# Mutating a minibinder against a DUF1795 protein from Crateriforma

The target, a DUF1795 domain-containing protein from Crateriforma: MPAEFNDHGLRFMYPDNWTVAQDDGSDDAQGVTLELPNGGFLAVEWTDPALTDAQVLAQVGQAMAAEYEDLESESIENADPAAPPTMEFRFYYLDLLIQSRVVLLSSQQRRMLVQIQAEDRDFIANEQVFQAILVQLQNQD

The starting binder, 63 residues long: MKIKKMKIIKAILSQKAAEEIMEIYKEKDDDDDDDEDEKELRKKIMKVMFKVQRALIREMLRQ

This is the structural model for those sequences.
């Protein structure tokens, strides 16, 4: 049975065995994080409107590269011009292959950075759920 | 300035992560050392590191 998230101006359905995480932060400007049962996550962060899409993605790439040696990164070229800007990252952590995808979405005149990250097999197994959540984030009323 | 602030924040988060990881190892049951227990241990540690990662990205994007 799906759960509903309805907070911070966001409304979407997600699997009821996922957990809304409390990332440490006492201030109101926190993003929203869902944790998967096997250790992955989907995080939504509002972005500084003064930054361009390219600057946001570059900053994420720099942060990821600073954290993970041997990070492989890729900007996703999409034939569909309506497709949101996307980067993907791959790296090993504790002998697990980790896939991370960053997508910039706009809804209700604000831009969100969505990062989806999980071990490769768990990422593949949950791809359809990730896409369903991204669709809901894009179609906020 | 911003680079120095990010280095300090990373150092603090890395220290907290190391402490959390040590607690995970202290609570590990040595009797259950099979493939599933090893996967669970790695996932617990992975969650700690992913939390550090999210905190750093959040600070980078906060302006």
């Amino acid at each position: 049975m799906p759960a509903e998230f309805n907070d911070h101006g966001l409304r979407f359905m997600y699997p009821d065995n996922w957990t809304v995480a409390q990332d440490d932060g006492s201030d109101d400007a926190q993003g929203v994080t869902l944790e998967l049962p096997n250790g992955g996550f989907l995080a939504v962060e509002w972005t500084d409107p003064a930054l361009t899409d390219a600057q946001v993605l570059a900053q994420v790439g720099q942060a990821m590269a600073a954290e993970y040696e041997d990070l492989e990164s890729e900007s996703i070229e999409n034939a569909d011009p309506a497709a949101p800007p996307t980067m993907e990252f791959r790296f090993y952590y504790l002998d697990l292959l980790i896939q991370s995808r960053v997508v910039l979405l706009s809804s209700q005149q604000r831009r969100m950075l969505v990062q989806i990250q999980a071990e490769d097999r768990d990422f593949i197994a949950n791809e359809q759920v990730f896409q369903a959540i991204l669709v809901q984030l894009q179609n906020q009323d | 300035m911003k680079i120095k602030k990010m280095k300090i924040i990373k150092a603090i988060l890395s220290q907290k992560a190391a402490e959390e990881i040590m607690e995970i190892y202290k609570e590990k049951d040595d009797d259950d050392d099979d493939d599933e227990d090893e996967k669970e241990l790695r996932k617990k540690i992975m969650k700690v590191m992913f939390k550090v990662q999210r905190a750093l990205i959040r600070e980078m994007l906060r302006q």

The target's site combines strands bearing F41, Y93, I98 and Q117 with a helix bearing V60, M64 and E67. It also includes the acidic D23, E35 and E45 and the loop residues N38, Y68 and L94. The binder lays its second helix across this surface, while K10 on its first helix forms a salt bridge with target E67.

All structures here are computed, and every binding outcome is a prediction from those models, not a measurement. Each trial mutates the template, the best design so far, and is compared with it.

## Trial 1: K51G/R54H/R58K

All three positions lie in the binder's second helix. K51 grazes target D23, R54 forms salt bridges with target D23 and E35, and R58 with D23 and E45. Predicted affinity is far lower, and no reliable pose emerges. Histidine is shorter and mostly uncharged, lysine offers fewer hydrogen bonds than arginine, and glycine destabilizes helices, so any of the three could be responsible.

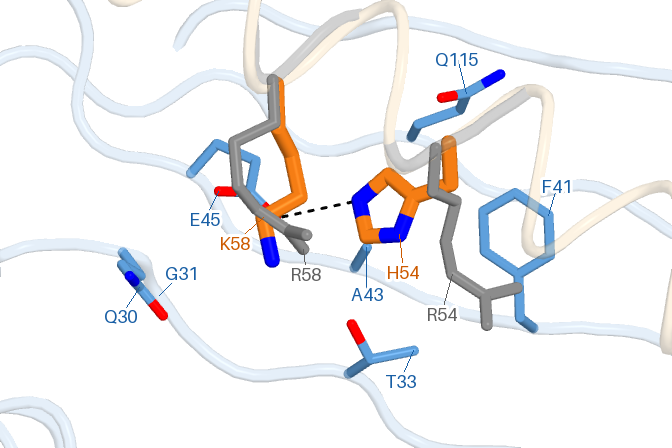
R54H and R58K near target T33, F41 and E45, with old side chains gray, new ones orange and target residues blue. Each close-up shows one of several predicted models, with close polar atoms joined by dashes; the text counts only contacts that most of the models share.

## Trial 2: F50Y/I57A

Binder F50 packs against target F41, I98 and Q117, and binder I57 against target V60. The pair is predicted to weaken binding greatly, leaving the binder's placement uncertain. Tyrosine may push a hydroxyl into a snug site, while alanine removes most of a hydrophobic side chain.

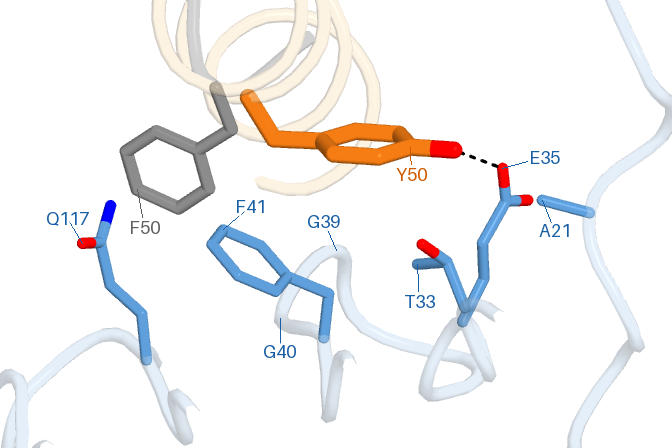
F50Y with target E35, F41 and Q117.

## Trial 3: R54Y/L61I

Besides its salt bridges, binder R54 rests on target T33 and F41. Binder L61, at the helix end, touches target L113. Predicted affinity is lower, without a dependable pose. Tyrosine cannot replace arginine's charge pairing, which is a plausible cause, although the isoleucine may contribute.

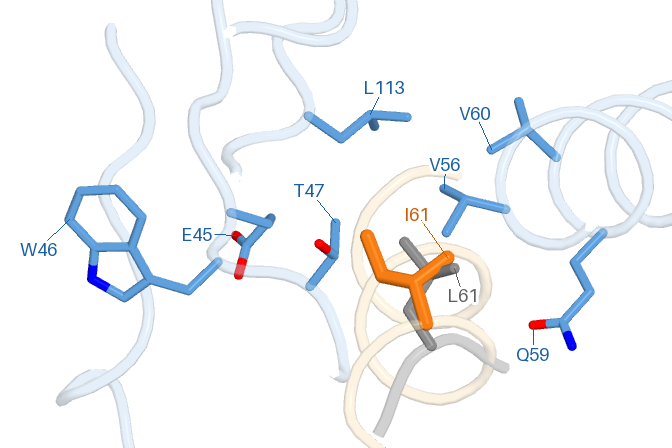
L61I with target V56, V60 and L113.

## Trial 4: R58N

Binder R58 pairs with target D23 and E45 and also packs against E45. This mutation alone is predicted to weaken binding sharply, and the model finds no convincing placement. Asparagine is short and neutral, suggesting that these carboxylates need a partner with both reach and positive charge.

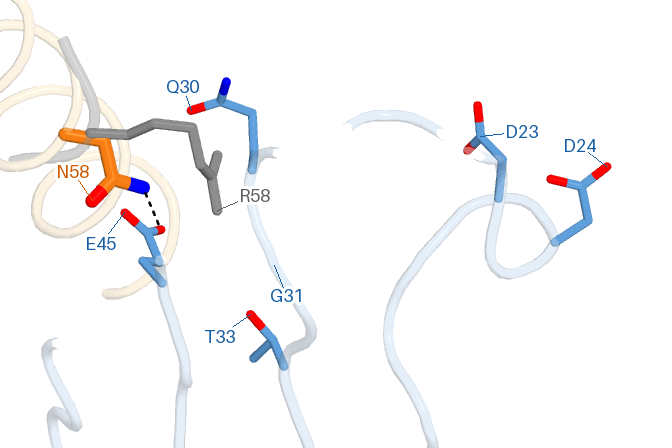
R58N with target D23, Q30 and E45.

## Trial 5: Q53I

Binder Q53, midway along the contact surface, lies against target M64 and Y68 and hydrogen-bonds to Y68, Q115 and Q117. Predicted affinity is much lower, with no trustworthy pose. Isoleucine's side chain cannot form hydrogen bonds, so it probably leaves these polar groups without a partner.

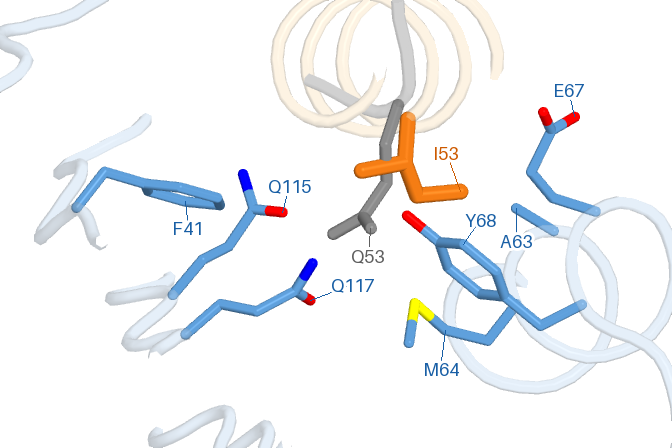
Q53I with target M64, Y68, Q115 and Q117.

## Trial 6: R58V/L61A

Binder R58 holds target D23 and E45, and L61, one turn later, meets target L113. Shortening both is predicted to weaken binding severely, and the pose is unresolved. Trial 4 suggests that losing the arginine could suffice, so the cost of the alanine remains unknown.

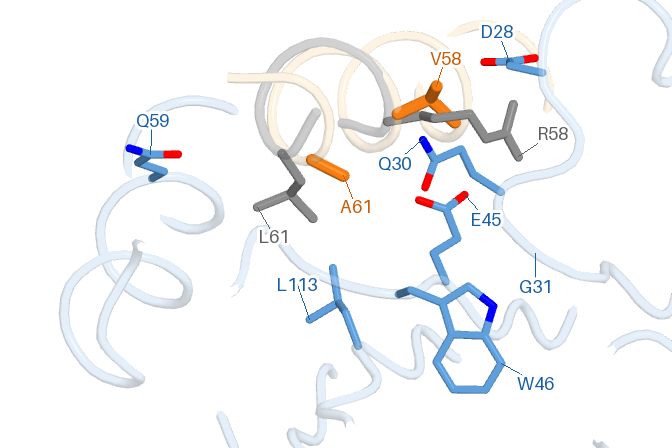
R58V and L61A with target Q30, E45 and L113.

## Trial 7: F50L

The ring of binder F50 sits against target F41, I98 and Q117. With leucine, predicted affinity is far lower and no clear binding mode remains. Hydrophobicity alone seems insufficient, perhaps because leucine lacks the ring's broad, flat face.

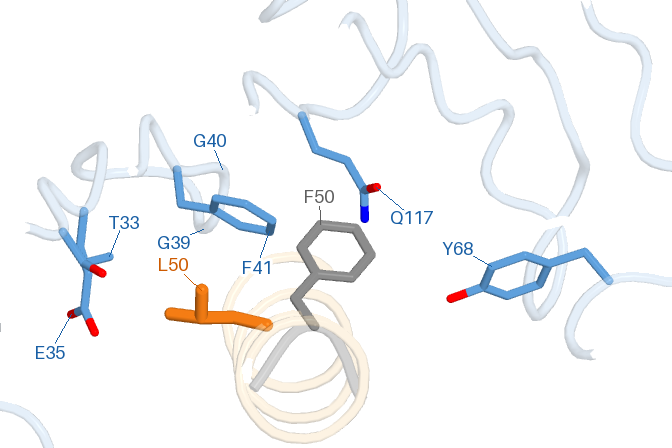
F50L with target F41, Y68 and Q117.

## Trial 8: F50V

Valine now replaces the same binder ring, the partner of target F41, I98 and Q117. This too is predicted to weaken binding greatly and yields no reliable pose. Valine is smaller still and less suited to helices, supporting the inference that the site needs phenylalanine's size and shape.

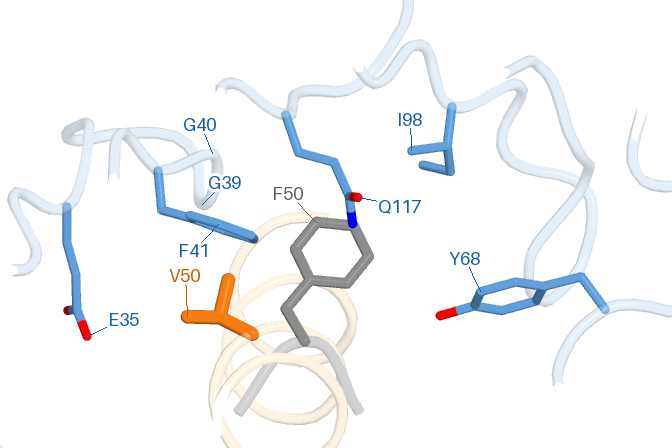
F50V with target F41, I98 and Q117.

## Trial 9: Q53L

Leucine replaces binder Q53, the hydrogen-bonding partner of target Y68, Q115 and Q117. Predicted affinity is again much lower, and the placement is uncertain. Since leucine suits helices well, the likelier problem shared with Q53I is a bulky nonpolar group where the amide used to be.

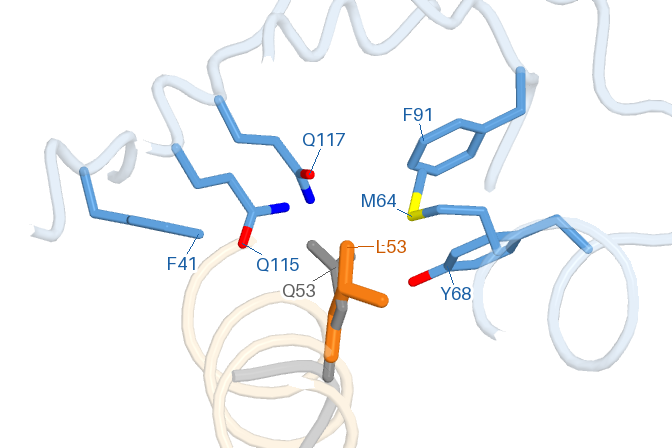
Q53L with target Y68, Q115 and Q117.

## Trial 10: M49S

Binder M49, one turn before Q53, packs against target Y68 and Y93. The mutation is predicted to strengthen binding and enters the template. Serine gives up Y68 but stays against Y93 and hydrogen-bonds to it. Elsewhere, binder L61 gains target V60, while binder Q63 leaves target D48. A small polar group may suit the tyrosine's hydroxyl better than a long, flexible methionine does.

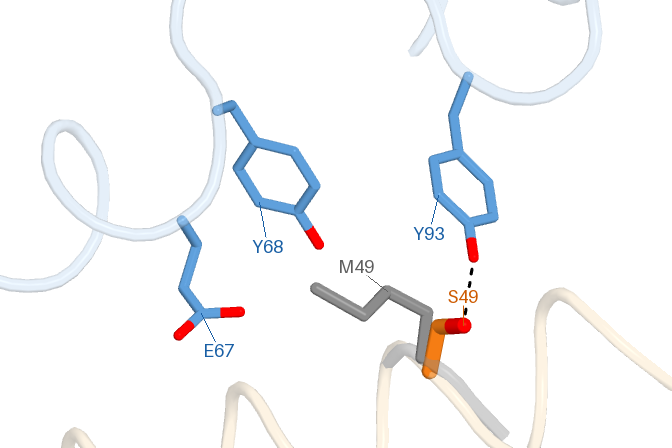
M49S with target E67, Y68 and Y93.

## Trial 11: R62S

Binder R62, in the tail after the second helix, only brushes target G25, S26 and D48. Predicted affinity is lower. Serine makes no lasting contact and the binder shifts. Binder K47 gains a salt bridge to target E35, but binder K10 loses its bridge to target E67, and S49 its hydrogen bond to target Y93. The arginine's faint contacts do not readily explain this rearrangement.

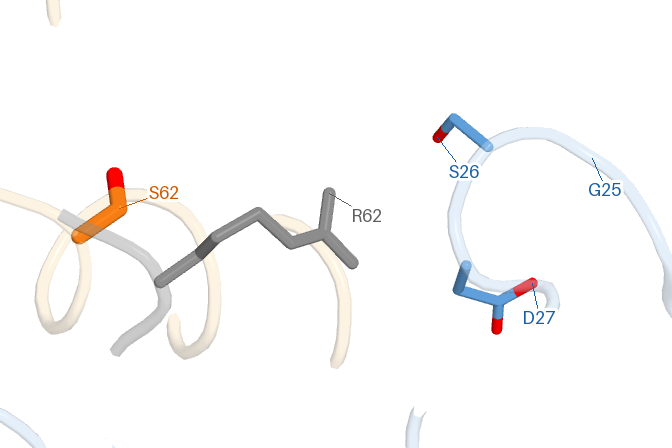
R62S with target G25, S26 and D27.

## Trial 12: S49V/Q53V

Binder S49 hydrogen-bonds to target Y93, and Q53 in this template to target Y68 and Q117. Together the mutations are predicted to weaken binding. V49 packs against target F91, Y93 and I98, and V53 against M64, Y68 and Q117, but the pose moves and binder F50 loses target I98. The added nonpolar contact apparently does not repay the lost hydrogen bonds.

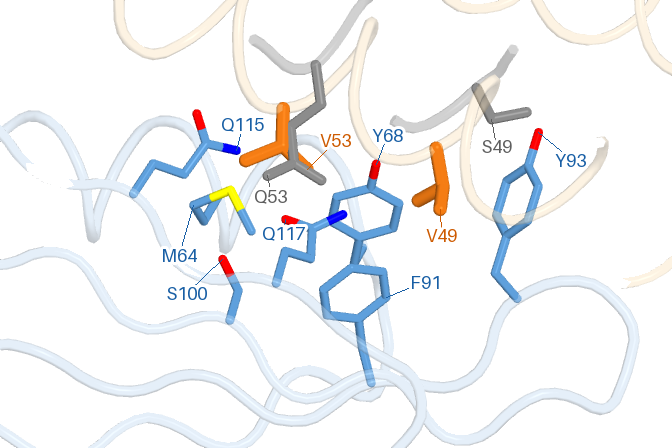
Q53V and S49V with target Y68, F91, Y93 and Q117.

## Trial 13: K43L/M60L

Binder K43 lies against target N38, and binder M60 against target Q59 and A63. Predicted affinity is essentially unchanged, so the template stays. L43 keeps the N38 contact, while L60 only skims its partners. Binder L61 gains a backbone hydrogen bond with target D48, and binder I57 loses target M64. These gains and losses may simply cancel.

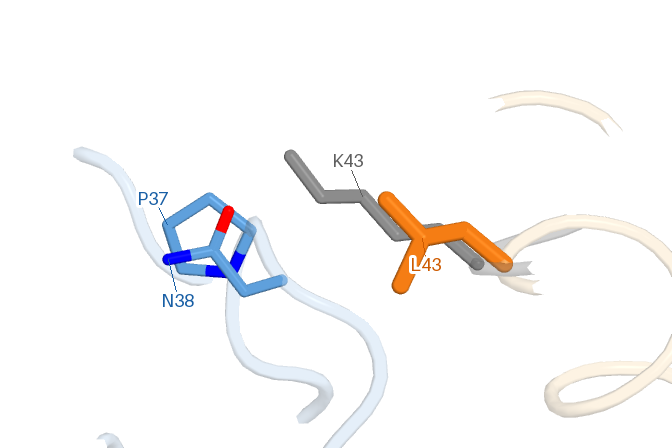
K43L with target P37 and N38.

## Trial 14: K43Y/A55L

Binder K43 touches target N38, whereas A55, three turns along, has no regular partner. Predicted affinity is higher, and both mutations are carried forward. Y43 packs against target N38 and L55 reaches target D23. Binder K47 gains a salt bridge to target E35 and R54 a hydrogen bond to target T33, although binder L56 and L61 lose target E67 and V60, respectively. The larger side chains may seat the helix better, but neither can be credited alone.

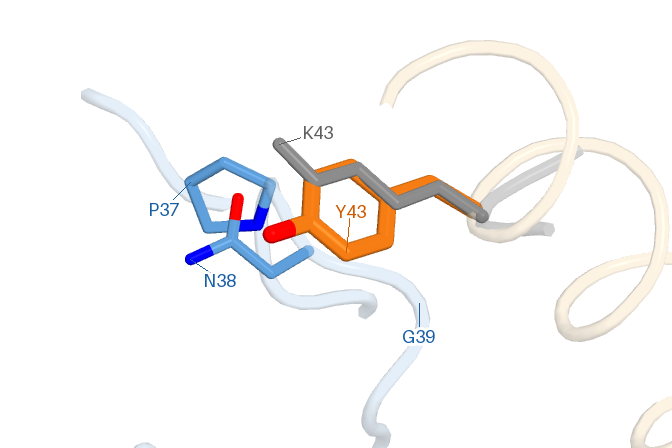
K43Y with target P37, N38 and G39.

## Trial 15: Q63P

Q63, the binder's last residue, rests on target D48 in the current template. Predicted affinity stays about the same, and the mutation is not adopted. Proline keeps the contact, and its rigid ring probably costs little outside the helix.

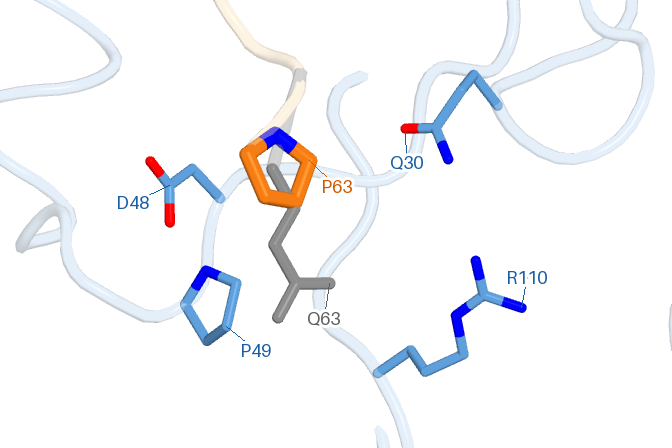
Q63P with target Q30, D48 and P49.

## Trial 16: L55I/L61I

Binder L55 touches target D23, while L61 packs against target L113 and forms a backbone hydrogen bond with D48. The two isoleucines are predicted to weaken binding. I61 keeps both contacts and adds target V56, but I55 loses D23. Neighboring binder R54 also loses its bridge to target D23 and its hydrogen bond to T33. This points toward position 55, where branching near the backbone shortens the reach, though the mutations are not separated.

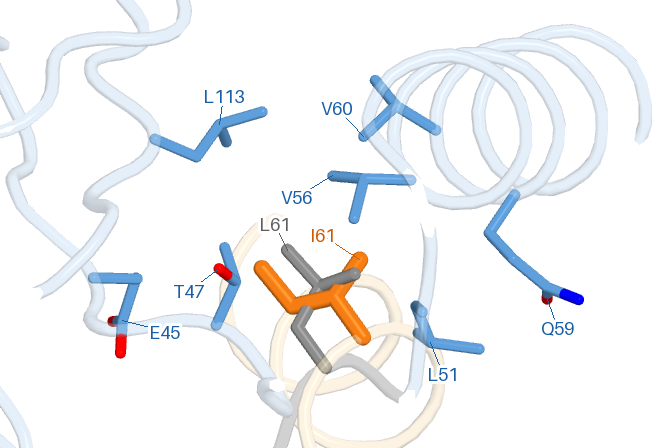
L61I with target V56, V60 and L113.

## Trial 17: I45K/M60R/L61H

Binder I45 packs against target L94, M60 against target Q59, V60 and A63, and L61 against target L113. Predicted affinity is far lower, and no credible pose is found. Each mutation puts a charged or polar group into a largely hydrophobic contact, probably at the cost of stripping water from it.

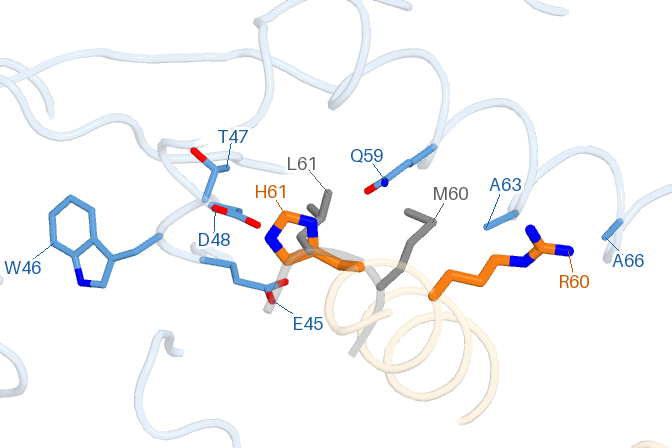
L61H and M60R with target D48, Q59 and A63.

## Trial 18: M46P/Q53E/R62Y

Binder M46 lies against target G39 and Y93, Q53 hydrogen-bonds to target Y68 and Q117, and R62 now touches target Q30. The combination is predicted to weaken binding drastically, with no settled pose. Proline may break the contact helix, and glutamate brings negative charge to an already acidic target. The tyrosine's effect cannot be separated from theirs.

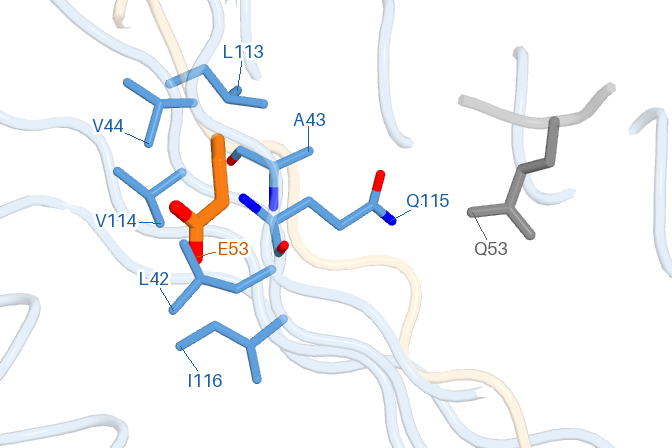
Q53E, laid onto the template's pose, with target L113, Q115 and I116.

## Trial 19: R42K/R62S/Q63P

Binder R42 packs against target L94 and L96, while R62 and Q63 in the tail touch target Q30 and D48, respectively. These mutations are predicted to strengthen binding, and all three join the template. K42 keeps both leucine contacts and hydrogen-bonds to the backbone of target L94. S62 hydrogen-bonds to target Q30, P63 stays on D48, and binder L61 regains target V60.

New hydrogen bonds at both ends of the helix may explain the gain. Yet R62S alone lowers predicted affinity in an earlier template, and Q63P alone is neutral. Either R42K drives the improvement or the tail mutations depend on their context.

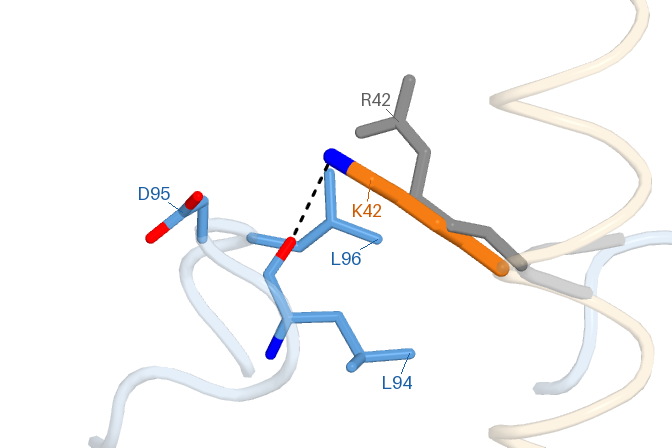
R42K with target L94, D95 and L96.

## The resulting design

The best design overall comes from trial 19: MKIKKMKIIKAILSQKAAEEIMEIYKEKDDDDDDDEDEKELKYKIMKVSFKVQRLLIREMLSP

It carries R42K/K43Y/M49S/A55L/R62S/Q63P. Its modeled interface is confident, and its predicted affinity is far higher than that of the starting binder.

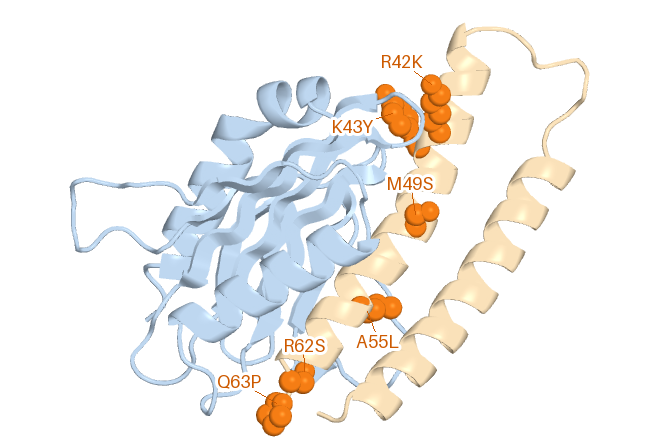
The whole final complex, with the target pale blue, the binder pale orange and side chains that differ from the start as orange spheres.

## What this target wants from a binder

The predictions favor a helix with three well-matched positions: phenylalanine at 50 against target F41, Y93 and I98, glutamine at 53 hydrogen-bonding to target Y68 and Q117, and arginine at 58 pairing with target E45. Every single mutation tried at these positions greatly lowers predicted affinity. Arginine at 54, bridging target D23 and E35, also appears important, though it is only changed alongside other residues.

Around this core, the models favor a small hydrogen-bonding side chain at binder position 49, facing target Y93, and nonpolar residues at 45, 46, 57, 60 and 61. Binder K10 and K47 add salt bridges to target E67 and E35. Y43 with L55, and K42 with S62 and P63, are supported as combinations.

The predictions argue against shrinking the ring at 50, making 53 nonpolar or removing either arginine's charge. With less certainty, they also disfavor polar groups at the hydrophobic contacts and glycine or proline within the contact helix.